Researcher: The target is V-type ATP synthase subunit F from Oscillospiraceae, with this sequence: MAATYRIAAVGDWESVMGFRALGLETYPAASPEEARETIRELAKDGDCGIIYLTEQLARDLPDVLERYKDELRPAIILIPGREGSLGIGMENIKRSIQRAVGADIL

The starting design is a minibinder of 92 residues: SSSDELKAVLLILATPLIIHVFGEAMAEVYKNPDNVDEAIKNIKEKVEEFKKALEKLKDDPDEEKAVEDVIDEVDETVEKMEKYLKELAARL

In silico complex, binder last:
Amino acid sequence: MAATYRIAAVGDWESVMGFRALGLETYPAASPEEARETIRELAKDGDCGIIYLTEQLARDLPDVLERYKDELRPAIILIPGREGSLGIGMENIKRSIQRAVGADIL
Amino acid sequence: SSSDELKAVLLILATPLIIHVFGEAMAEVYKNPDNVDEAIKNIKEKVEEFKKALEKLKDDPDEEKAVEDVIDEVDETVEKMEKYLKELAARL
Repeated sequence: MAATYRIAAVGDWESVMGFRALGLETYPAASPEEARETIRELAKDGDCGIIYLTEQLARDLPDVLERYKDELRPAIILIPGREGSLGIGMENIKRSIQRAVGADIL
Repeated sequence: SSSDELKAVLLILATPLIIHVFGEAMAEVYKNPDNVDEAIKNIKEKVEEFKKALEKLKDDPDEEKAVEDVIDEVDETVEKMEKYLKELAARL
């Protein structure tokens, strides 16, 4: 898949190494503090369009989620980490797909 | 062209779904490597749901080509996910 903007995954090592195998730019973070700094750096360049963040790290980063919630770039999208899905990210993804496909976005 | 634009939009929508279902599958394999076949089955079931939604967009030849191209790319990605998950399960 070719993209105009960078797409990155941030999460624990176990979660992100699989995404690297699919070709995503990945950033292991061992702690919420590490993830915060990584997200700040990715957002700084302005060319990162999407950051996938594991839900388990996101639980400890509500300030980061609030900081970027209305930003055009980067969009922070929650994904399952090694402990599994908390359900929030998948429901939002399903809603977005349903609106686009079922609402005849064409 | 409008077909190329539709393909790009559909790929953008597919990416978060793919990432999410793959993440769930990896978590299941880390929890218990014996779950790898079930994890792959779950990926395929959710991907089939997405493909069925795409079938609703095949009303004319341009939409049909865009949908078929997206389905092909999704199928290729699922093959990569299967390979990775089996390799992961074998290492654990």

Where does it sit?

Modeller: Its first helix lies across a largely nonpolar target surface that includes Phe19 and Leu22 on one helix, Tyr52 and Ile79 on strands, the loop from Pro80 to Ser85, and Met90, Ile93 and Ile97 on another helix. The binder's second and third helices touch the edges. Every structure and outcome here is a computed prediction, untested by experiment.

Researcher: The first round puts methionine in place of Thr15 and asparagine in place of Pro16, both in the binder's first helix. What happens?

Modeller: The pair is expected to enhance affinity, and it becomes the current lead. Both old residues rest against target Tyr52. Met15 keeps that contact and reaches target Ile7, while Asn16 hydrogen bonds to Tyr52 and still touches target Ile93. Binder Leu17 now meets Ile93 too. The new bond may help, as may removing a proline from a helix, but this round cannot divide the credit.

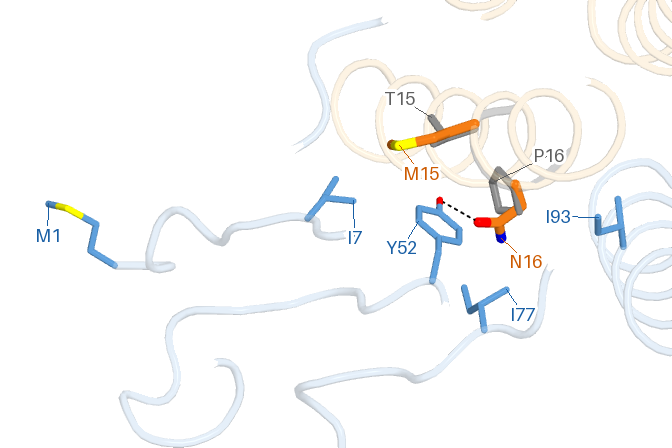
Methionine for Thr15 and asparagine for Pro16 near target Ile7, Tyr52 and Ile93, with old side chains gray, new ones orange and target residues blue. Each close-up shows one of several predicted models, with close polar atoms joined by dashes; the text follows the consensus of the predictions, so the two can differ.

Researcher: Further along that helix, what about glycine in place of Glu24 and valine in place of Ala27?

Modeller: That is a large predicted loss, so the current lead stays. Glu24 lies against target Pro80 and Ser85, whereas glycine only grazes Pro80. Valine keeps alanine's contact with target Arg82 and adds Gly81. Both new residues suit a helix less well than the old ones, which may compound the lost packing, though either could be responsible.

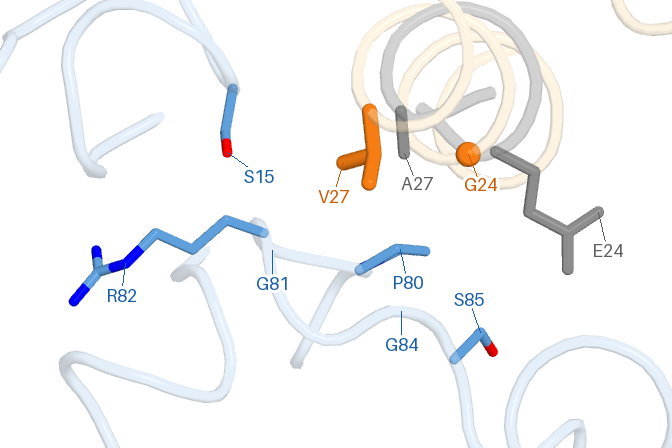
Glycine for Glu24 and valine for Ala27 beside target Pro80, Gly81, Arg82 and Ser85.

Researcher: And valine in place of the binder's Tyr30?

Modeller: The calculation disfavors it, and tyrosine is retained. The long aromatic side chain reaches target Glu14, while valine makes no lasting contact with the target. It is probably too short to span the gap.

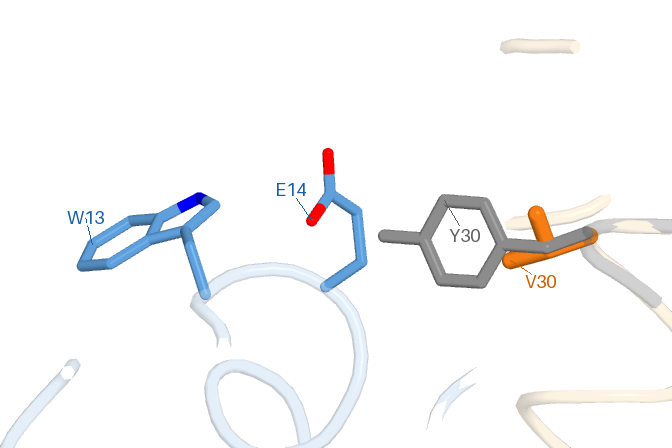
Valine for Tyr30, with target Trp13 and Glu14.

Researcher: How does aspartate in place of the binder's Phe22 fare?

Modeller: It is predicted to be harmless, with no advantage to carry forward. The phenyl ring covers target Gly18, Phe19 and Leu22, and aspartate touches only Phe19. Trading that nonpolar packing for a charge would ordinarily seem costly, so the contacts do not explain the tolerance.

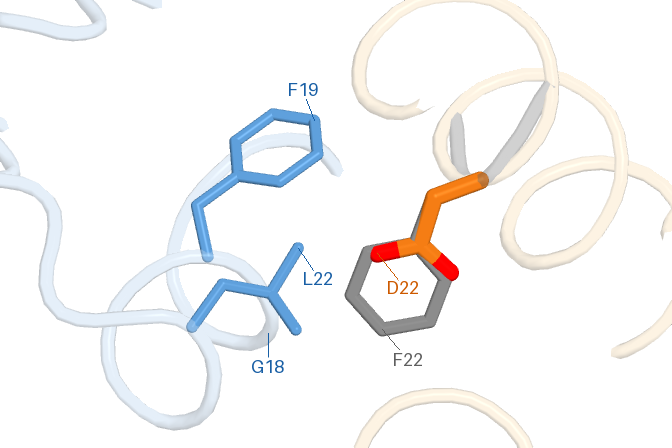
Aspartate for Phe22 next to target Gly18, Phe19 and Leu22.

Researcher: In the binder's third helix, what does arginine in place of Tyr84 do?

Modeller: It is predicted to destabilize the complex severely and is dropped. Tyrosine lies over target Gly18 and Ala21, but arginine holds only Ala21. Binder Asn16 also loses target Ile93, and binder Thr77 loses target Leu22. A long, charged side chain may sit poorly on this small nonpolar patch and disturb the wider fit.

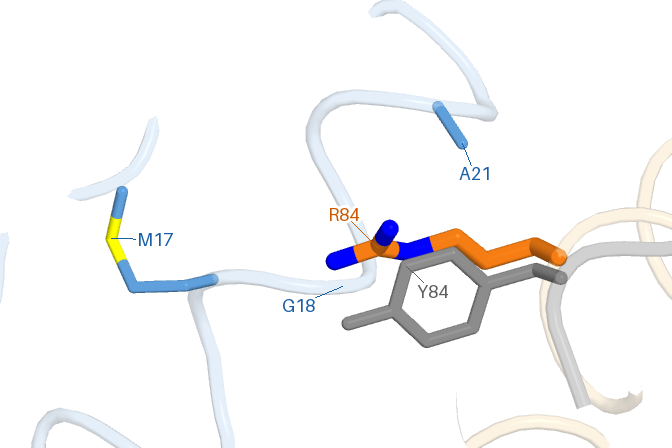
Arginine for Tyr84 by target Met17, Gly18 and Ala21.

Researcher: Back in the first helix, what about tyrosine in place of His20?

Modeller: This change is favored by the calculation and joins the current lead. Histidine touches target Pro80, Gly89, Met90 and Ile93. Tyrosine keeps them all, extends to target Leu78, Ile79 and Ser85, and hydrogen bonds to Ser85. The larger ring seems to fill this pocket better, even though binder Met15 slips off target Tyr52.

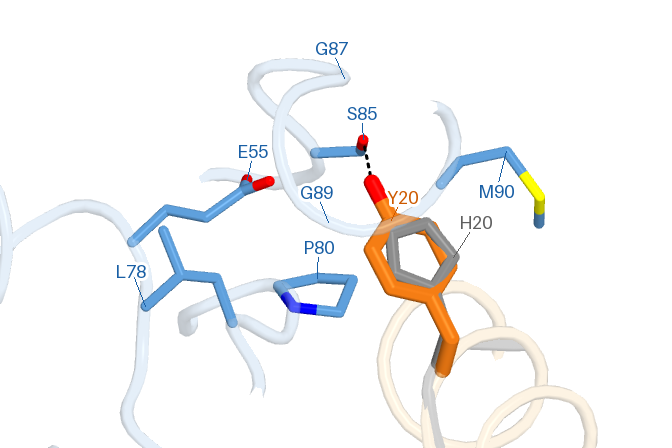
Tyrosine for His20 among target Leu78, Pro80, Ser85, Gly89 and Met90.

Researcher: Next comes phenylalanine in place of that Tyr20, with glutamine in place of Ala53 in the second helix.

Modeller: Predicted affinity is about the same, so neither is adopted. Phenylalanine lacks the bond to target Ser85 and touches only target Pro80, Met90 and Ile93. Position 53 shifts from target Ile105 to Val101 and Ala103. Elsewhere, binder Met15 regains target Tyr52, while binder Leu17 and Phe50 lose contacts. The hydroxyl may be dispensable, or the second change may mask its loss.

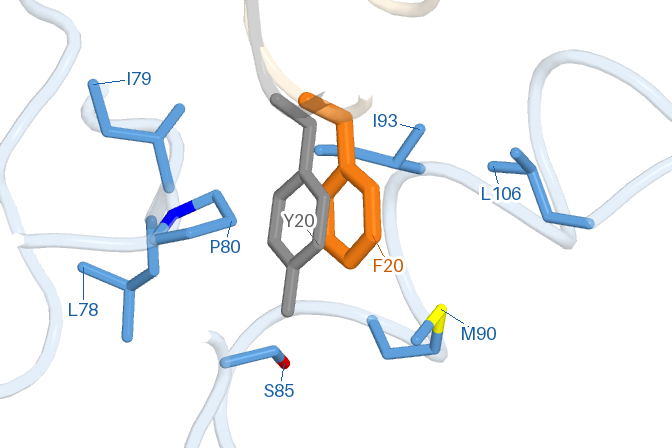
Phenylalanine for Tyr20, with target Pro80, Ser85, Met90 and Ile93.

Researcher: What follows from methionine in place of the binder's Ile19?

Modeller: A large predicted gain, which makes this the current lead. Both side chains touch target Phe19 and Tyr52, but methionine exchanges target Leu24 for Leu22. Binder Tyr20 now meets target Glu55 and gives up its bond to Ser85, and binder Met26 gains target Ser15. A flexible, unbranched side chain may settle into this nonpolar hollow more easily, although the modest shift in contacts hardly accounts for the size of the effect.

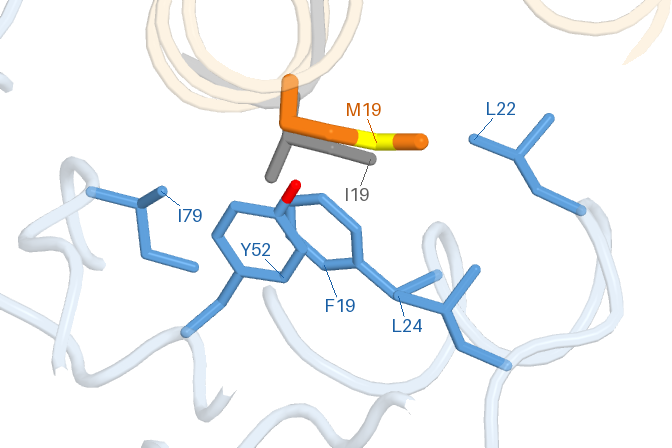
Methionine for Ile19 amid target Phe19, Leu22, Leu24 and Tyr52.

Researcher: What about tryptophan in place of the binder's Glu24?

Modeller: The calculation is indifferent, and glutamate stays. In the current lead it touches target Pro80 and Ser85 and hydrogen bonds to the serine. Tryptophan keeps only the packing against Ser85, while binder Tyr20 recovers its own bond to that residue, perhaps compensating.

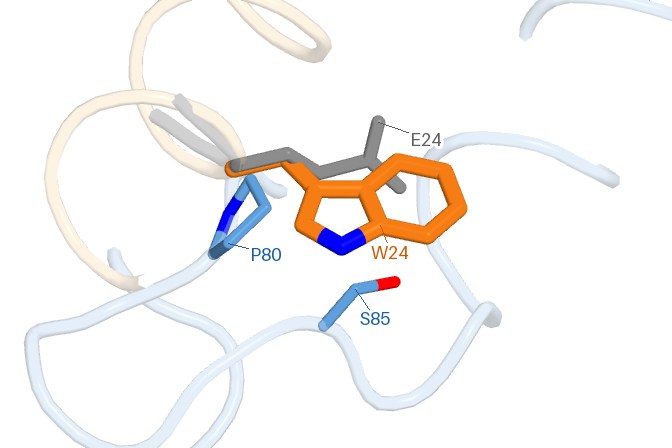
Tryptophan for Glu24 near target Pro80 and Ser85.

Researcher: And valine in place of Asn16, together with isoleucine in place of Lys56 in the binder's second helix?

Modeller: Together they are expected to reduce affinity, so both are discarded. Valine touches target Tyr52, Ile77 and Ile93, the same neighbours as asparagine, but cannot hydrogen bond to Tyr52. Position 56 only brushes the target, at Ala103 before and Val101 after. The missing bond is the likelier cause, though this pair does not isolate it.

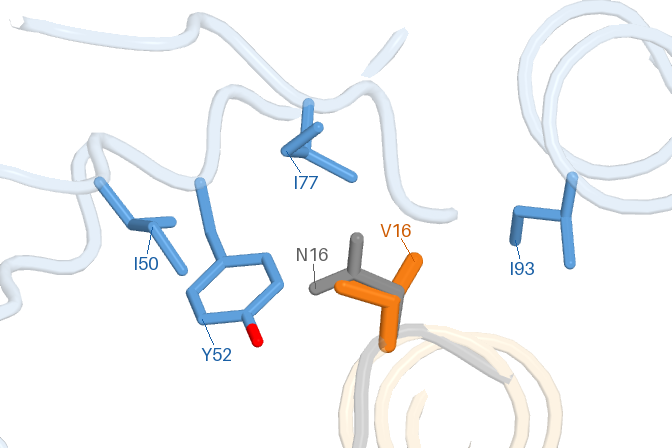
Valine for Asn16, with target Tyr52, Ile77 and Ile93.

Researcher: This round has valine in place of Lys46 in the second helix and isoleucine in place of Lys80 in the third.

Modeller: They leave predicted affinity essentially unchanged, and the lysines remain. Position 46 touches target Leu106 either way, and isoleucine sits more firmly against target Leu22 than lysine does. Binder Leu17 gains target Ile105, and binder Tyr84 bonds to the backbone of target Gly18. These extra contacts bring no evident benefit.

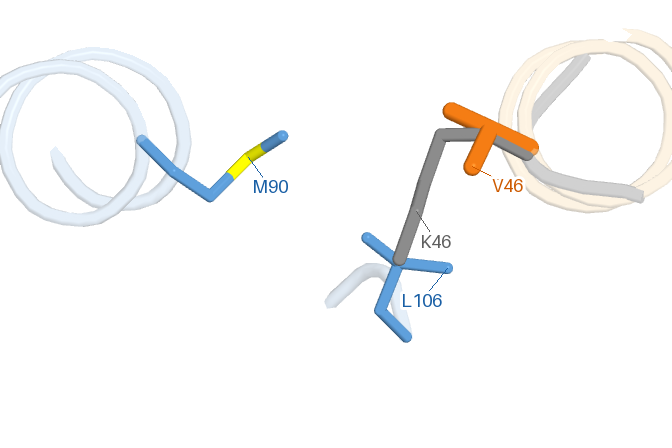
Valine for Lys46, with target Met90 and Leu106.

Researcher: How about threonine in place of the binder's Tyr84?

Modeller: It is predicted to be harmless, though not enough to displace the current lead. Threonine preserves the contacts with both target Gly18 and Ala21, with small adjustments elsewhere, including a bond from binder Tyr30 to the backbone of target Glu14. Set beside arginine, this suggests that covering the patch with an uncharged side chain matters more than having a ring.

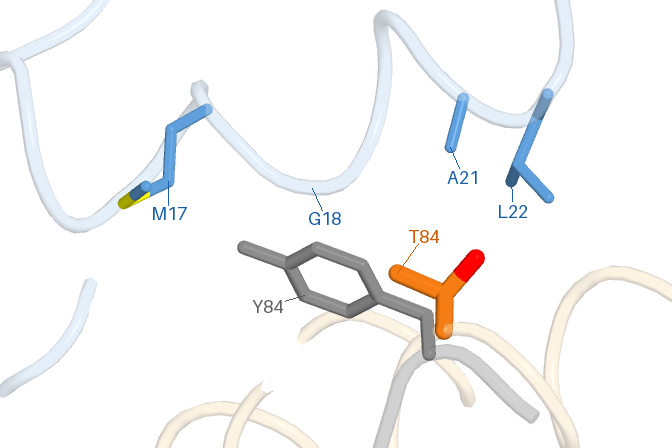
Threonine for Tyr84 beside target Gly18, Ala21 and Leu22.

Researcher: What comes of arginine in place of Gly23 in the first helix and alanine in place of Met81 in the third?

Modeller: The calculation strongly disfavors the combination, and it is set aside. Glycine scarcely meets target Phe19 and Pro80. Arginine presses against both and hydrogen bonds to target Ser15 and the backbone of Pro80 and Gly81. However, binder Tyr20 loses its hydrogen bond and packing with target Glu55, and alanine gives up most of methionine's contact with target Leu22. Arginine may crowd a tight space, or alanine may leave a gap. Either way, added hydrogen bonds do not guarantee a better prediction.

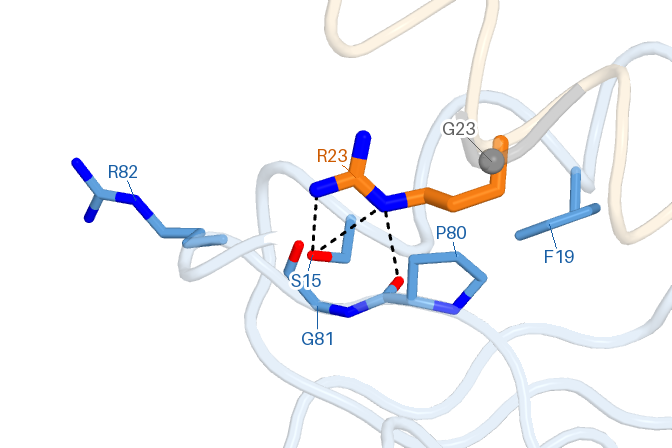
Arginine for Gly23 among target Ser15, Phe19, Pro80 and Gly81.

Researcher: And leucine in place of the binder's Asn16, on its own?

Modeller: That is predicted to be harmful, so asparagine stays. Leucine is similar in size and still touches target Tyr52, Ile77 and Ile93, but the hydrogen bond is gone. As with valine, this suggests that the hydroxyl of Tyr52 needs a polar partner despite its nonpolar surroundings.

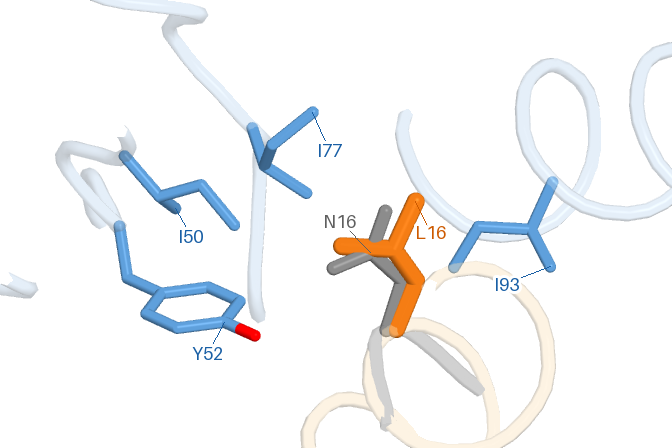
Leucine for Asn16, with target Tyr52, Ile77 and Ile93.

Researcher: What about serine in place of Ile12 in the first helix, with lysine in place of Glu49 in the second?

Modeller: Neither a gain nor a loss is predicted, and the current lead stands. Isoleucine only grazes target Ile50, and serine loses even that. Glutamate brushes target Leu106, while lysine brushes Ile105 as well. Both positions seem too peripheral to matter much.

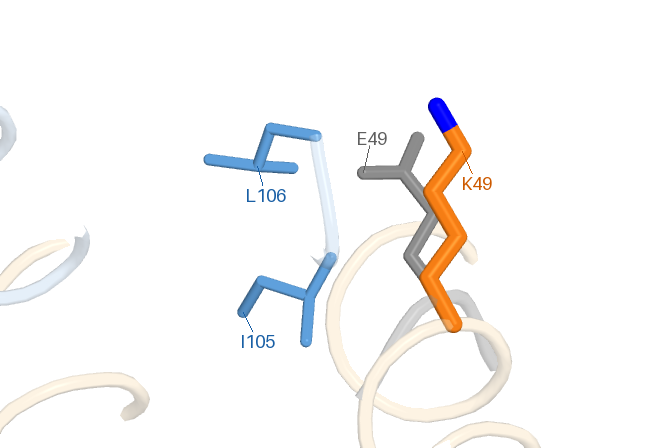
Lysine for Glu49 near target Ile105 and Leu106.

Researcher: Suppose the binder has histidine in place of Tyr20 and arginine in place of Glu24.

Modeller: This is predicted to destabilize the complex and is not kept. In the current lead, tyrosine hydrogen bonds to target Glu55 and the backbone of Gly87. Histidine loses those bonds and retains only target Pro80, Met90 and Ile93. Arginine loses target Ser85 and hardly reaches Pro80. The outcome agrees with the earlier preference for tyrosine over histidine, but arginine may contribute.

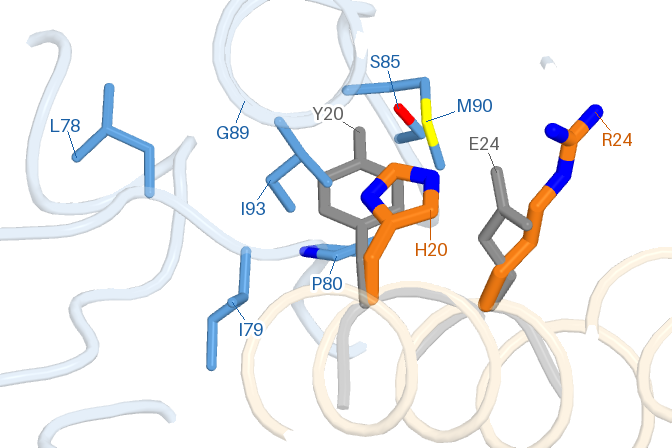
Histidine for Tyr20 and arginine for Glu24, with target Pro80, Ser85, Met90 and Ile93.

Researcher: And alanine in place of Ser3, near the binder's start, with glutamine in place of Met81?

Modeller: The pair is neutral in the calculation and is not carried forward. Position 3 has no stable target contact in either form. Glutamine rests against target Leu22 as methionine does, so a polar side chain of similar length appears adequate there.

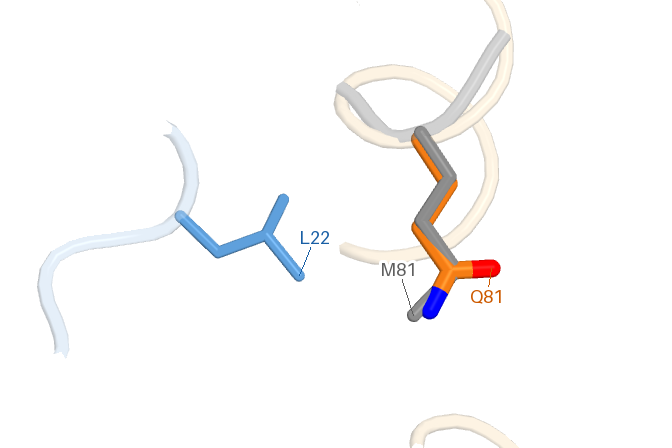
Glutamine for Met81 against target Leu22.

Researcher: What does methionine in place of the binder's Glu24 do?

Modeller: It makes little difference to predicted affinity, so glutamate remains. Methionine keeps the packing against target Pro80 and Ser85, and binder Tyr20 again takes over the bond to Ser85. With the tryptophan result, this implies that the negative charge is not essential.

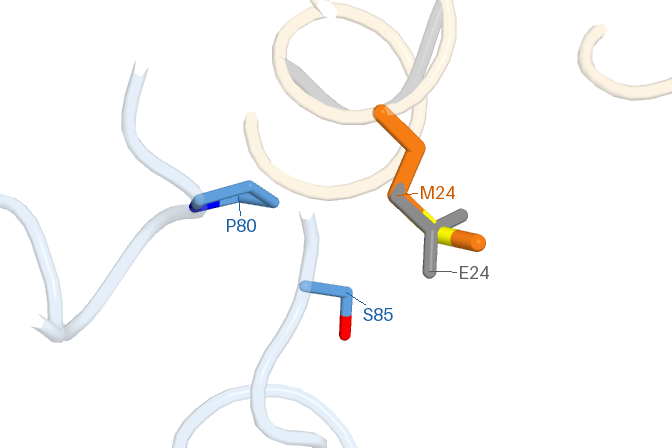
Methionine for Glu24 beside target Pro80 and Ser85.

Researcher: And glutamate in place of the binder's Lys80?

Modeller: The charge reversal is predicted to be harmless, and the current lead is unchanged. Both residues make only glancing contact with target Leu22, so the target probably senses little of either charge.

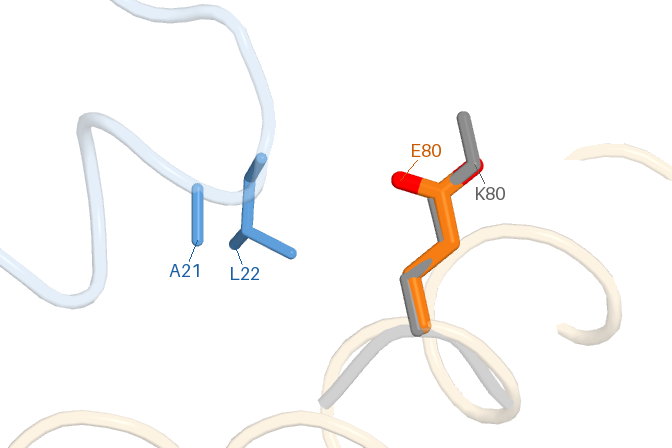
Glutamate for Lys80 near target Ala21 and Leu22.

Researcher: Which design comes out best overall?

Modeller: The one carrying Met15, Asn16, Met19 and Tyr20. It is expected to bind far more strongly than the starting design, and its interface is predicted with confidence. Its sequence is: SSSDELKAVLLILAMNLIMYVFGEAMAEVYKNPDNVDEAIKNIKEKVEEFKKALEKLKDDPDEEKAVEDVIDEVDETVEKMEKYLKELAARL

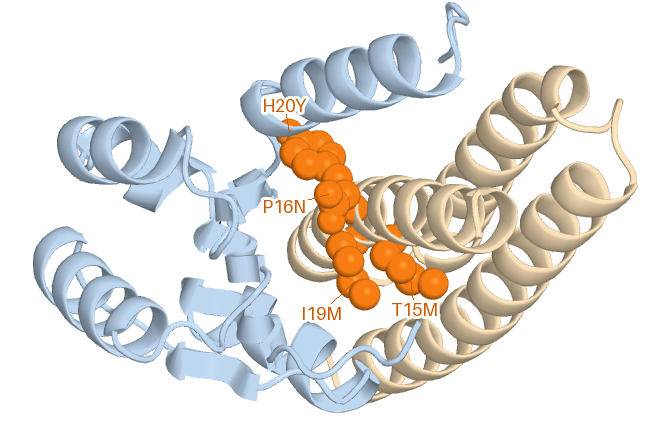
The whole final complex, with the target pale blue, the binder pale orange and side chains that differ from the start as orange spheres.

Researcher: What does this target want from a binder?

Modeller: The predictions favor an interface built around the first helix. They favor asparagine at binder position 16 to hydrogen bond with target Tyr52, and flexible, nonpolar methionine at 19 against target Phe19, Leu22 and Tyr52. Position 20 suits a large aromatic ring between target Pro80, Met90 and Ile93, with tyrosine the best supported. Met15 comes with the favored design, but its own contribution is unknown.

Toward the edges, the predictions favor a side chain at 24 that reaches target Ser85, tyrosine at 30 to reach target Glu14, and an uncharged residue at 84 covering target Gly18 and Ala21. Binder positions 3, 12, 22, 46, 49 and 80 tolerate the changes tried.

They argue against a purely nonpolar residue at 16, valine at 30 and arginine at 84. Glycine at 24 with valine at 27, arginine at 23 with alanine at 81, and histidine at 20 with arginine at 24 are also disfavored, though only as pairs.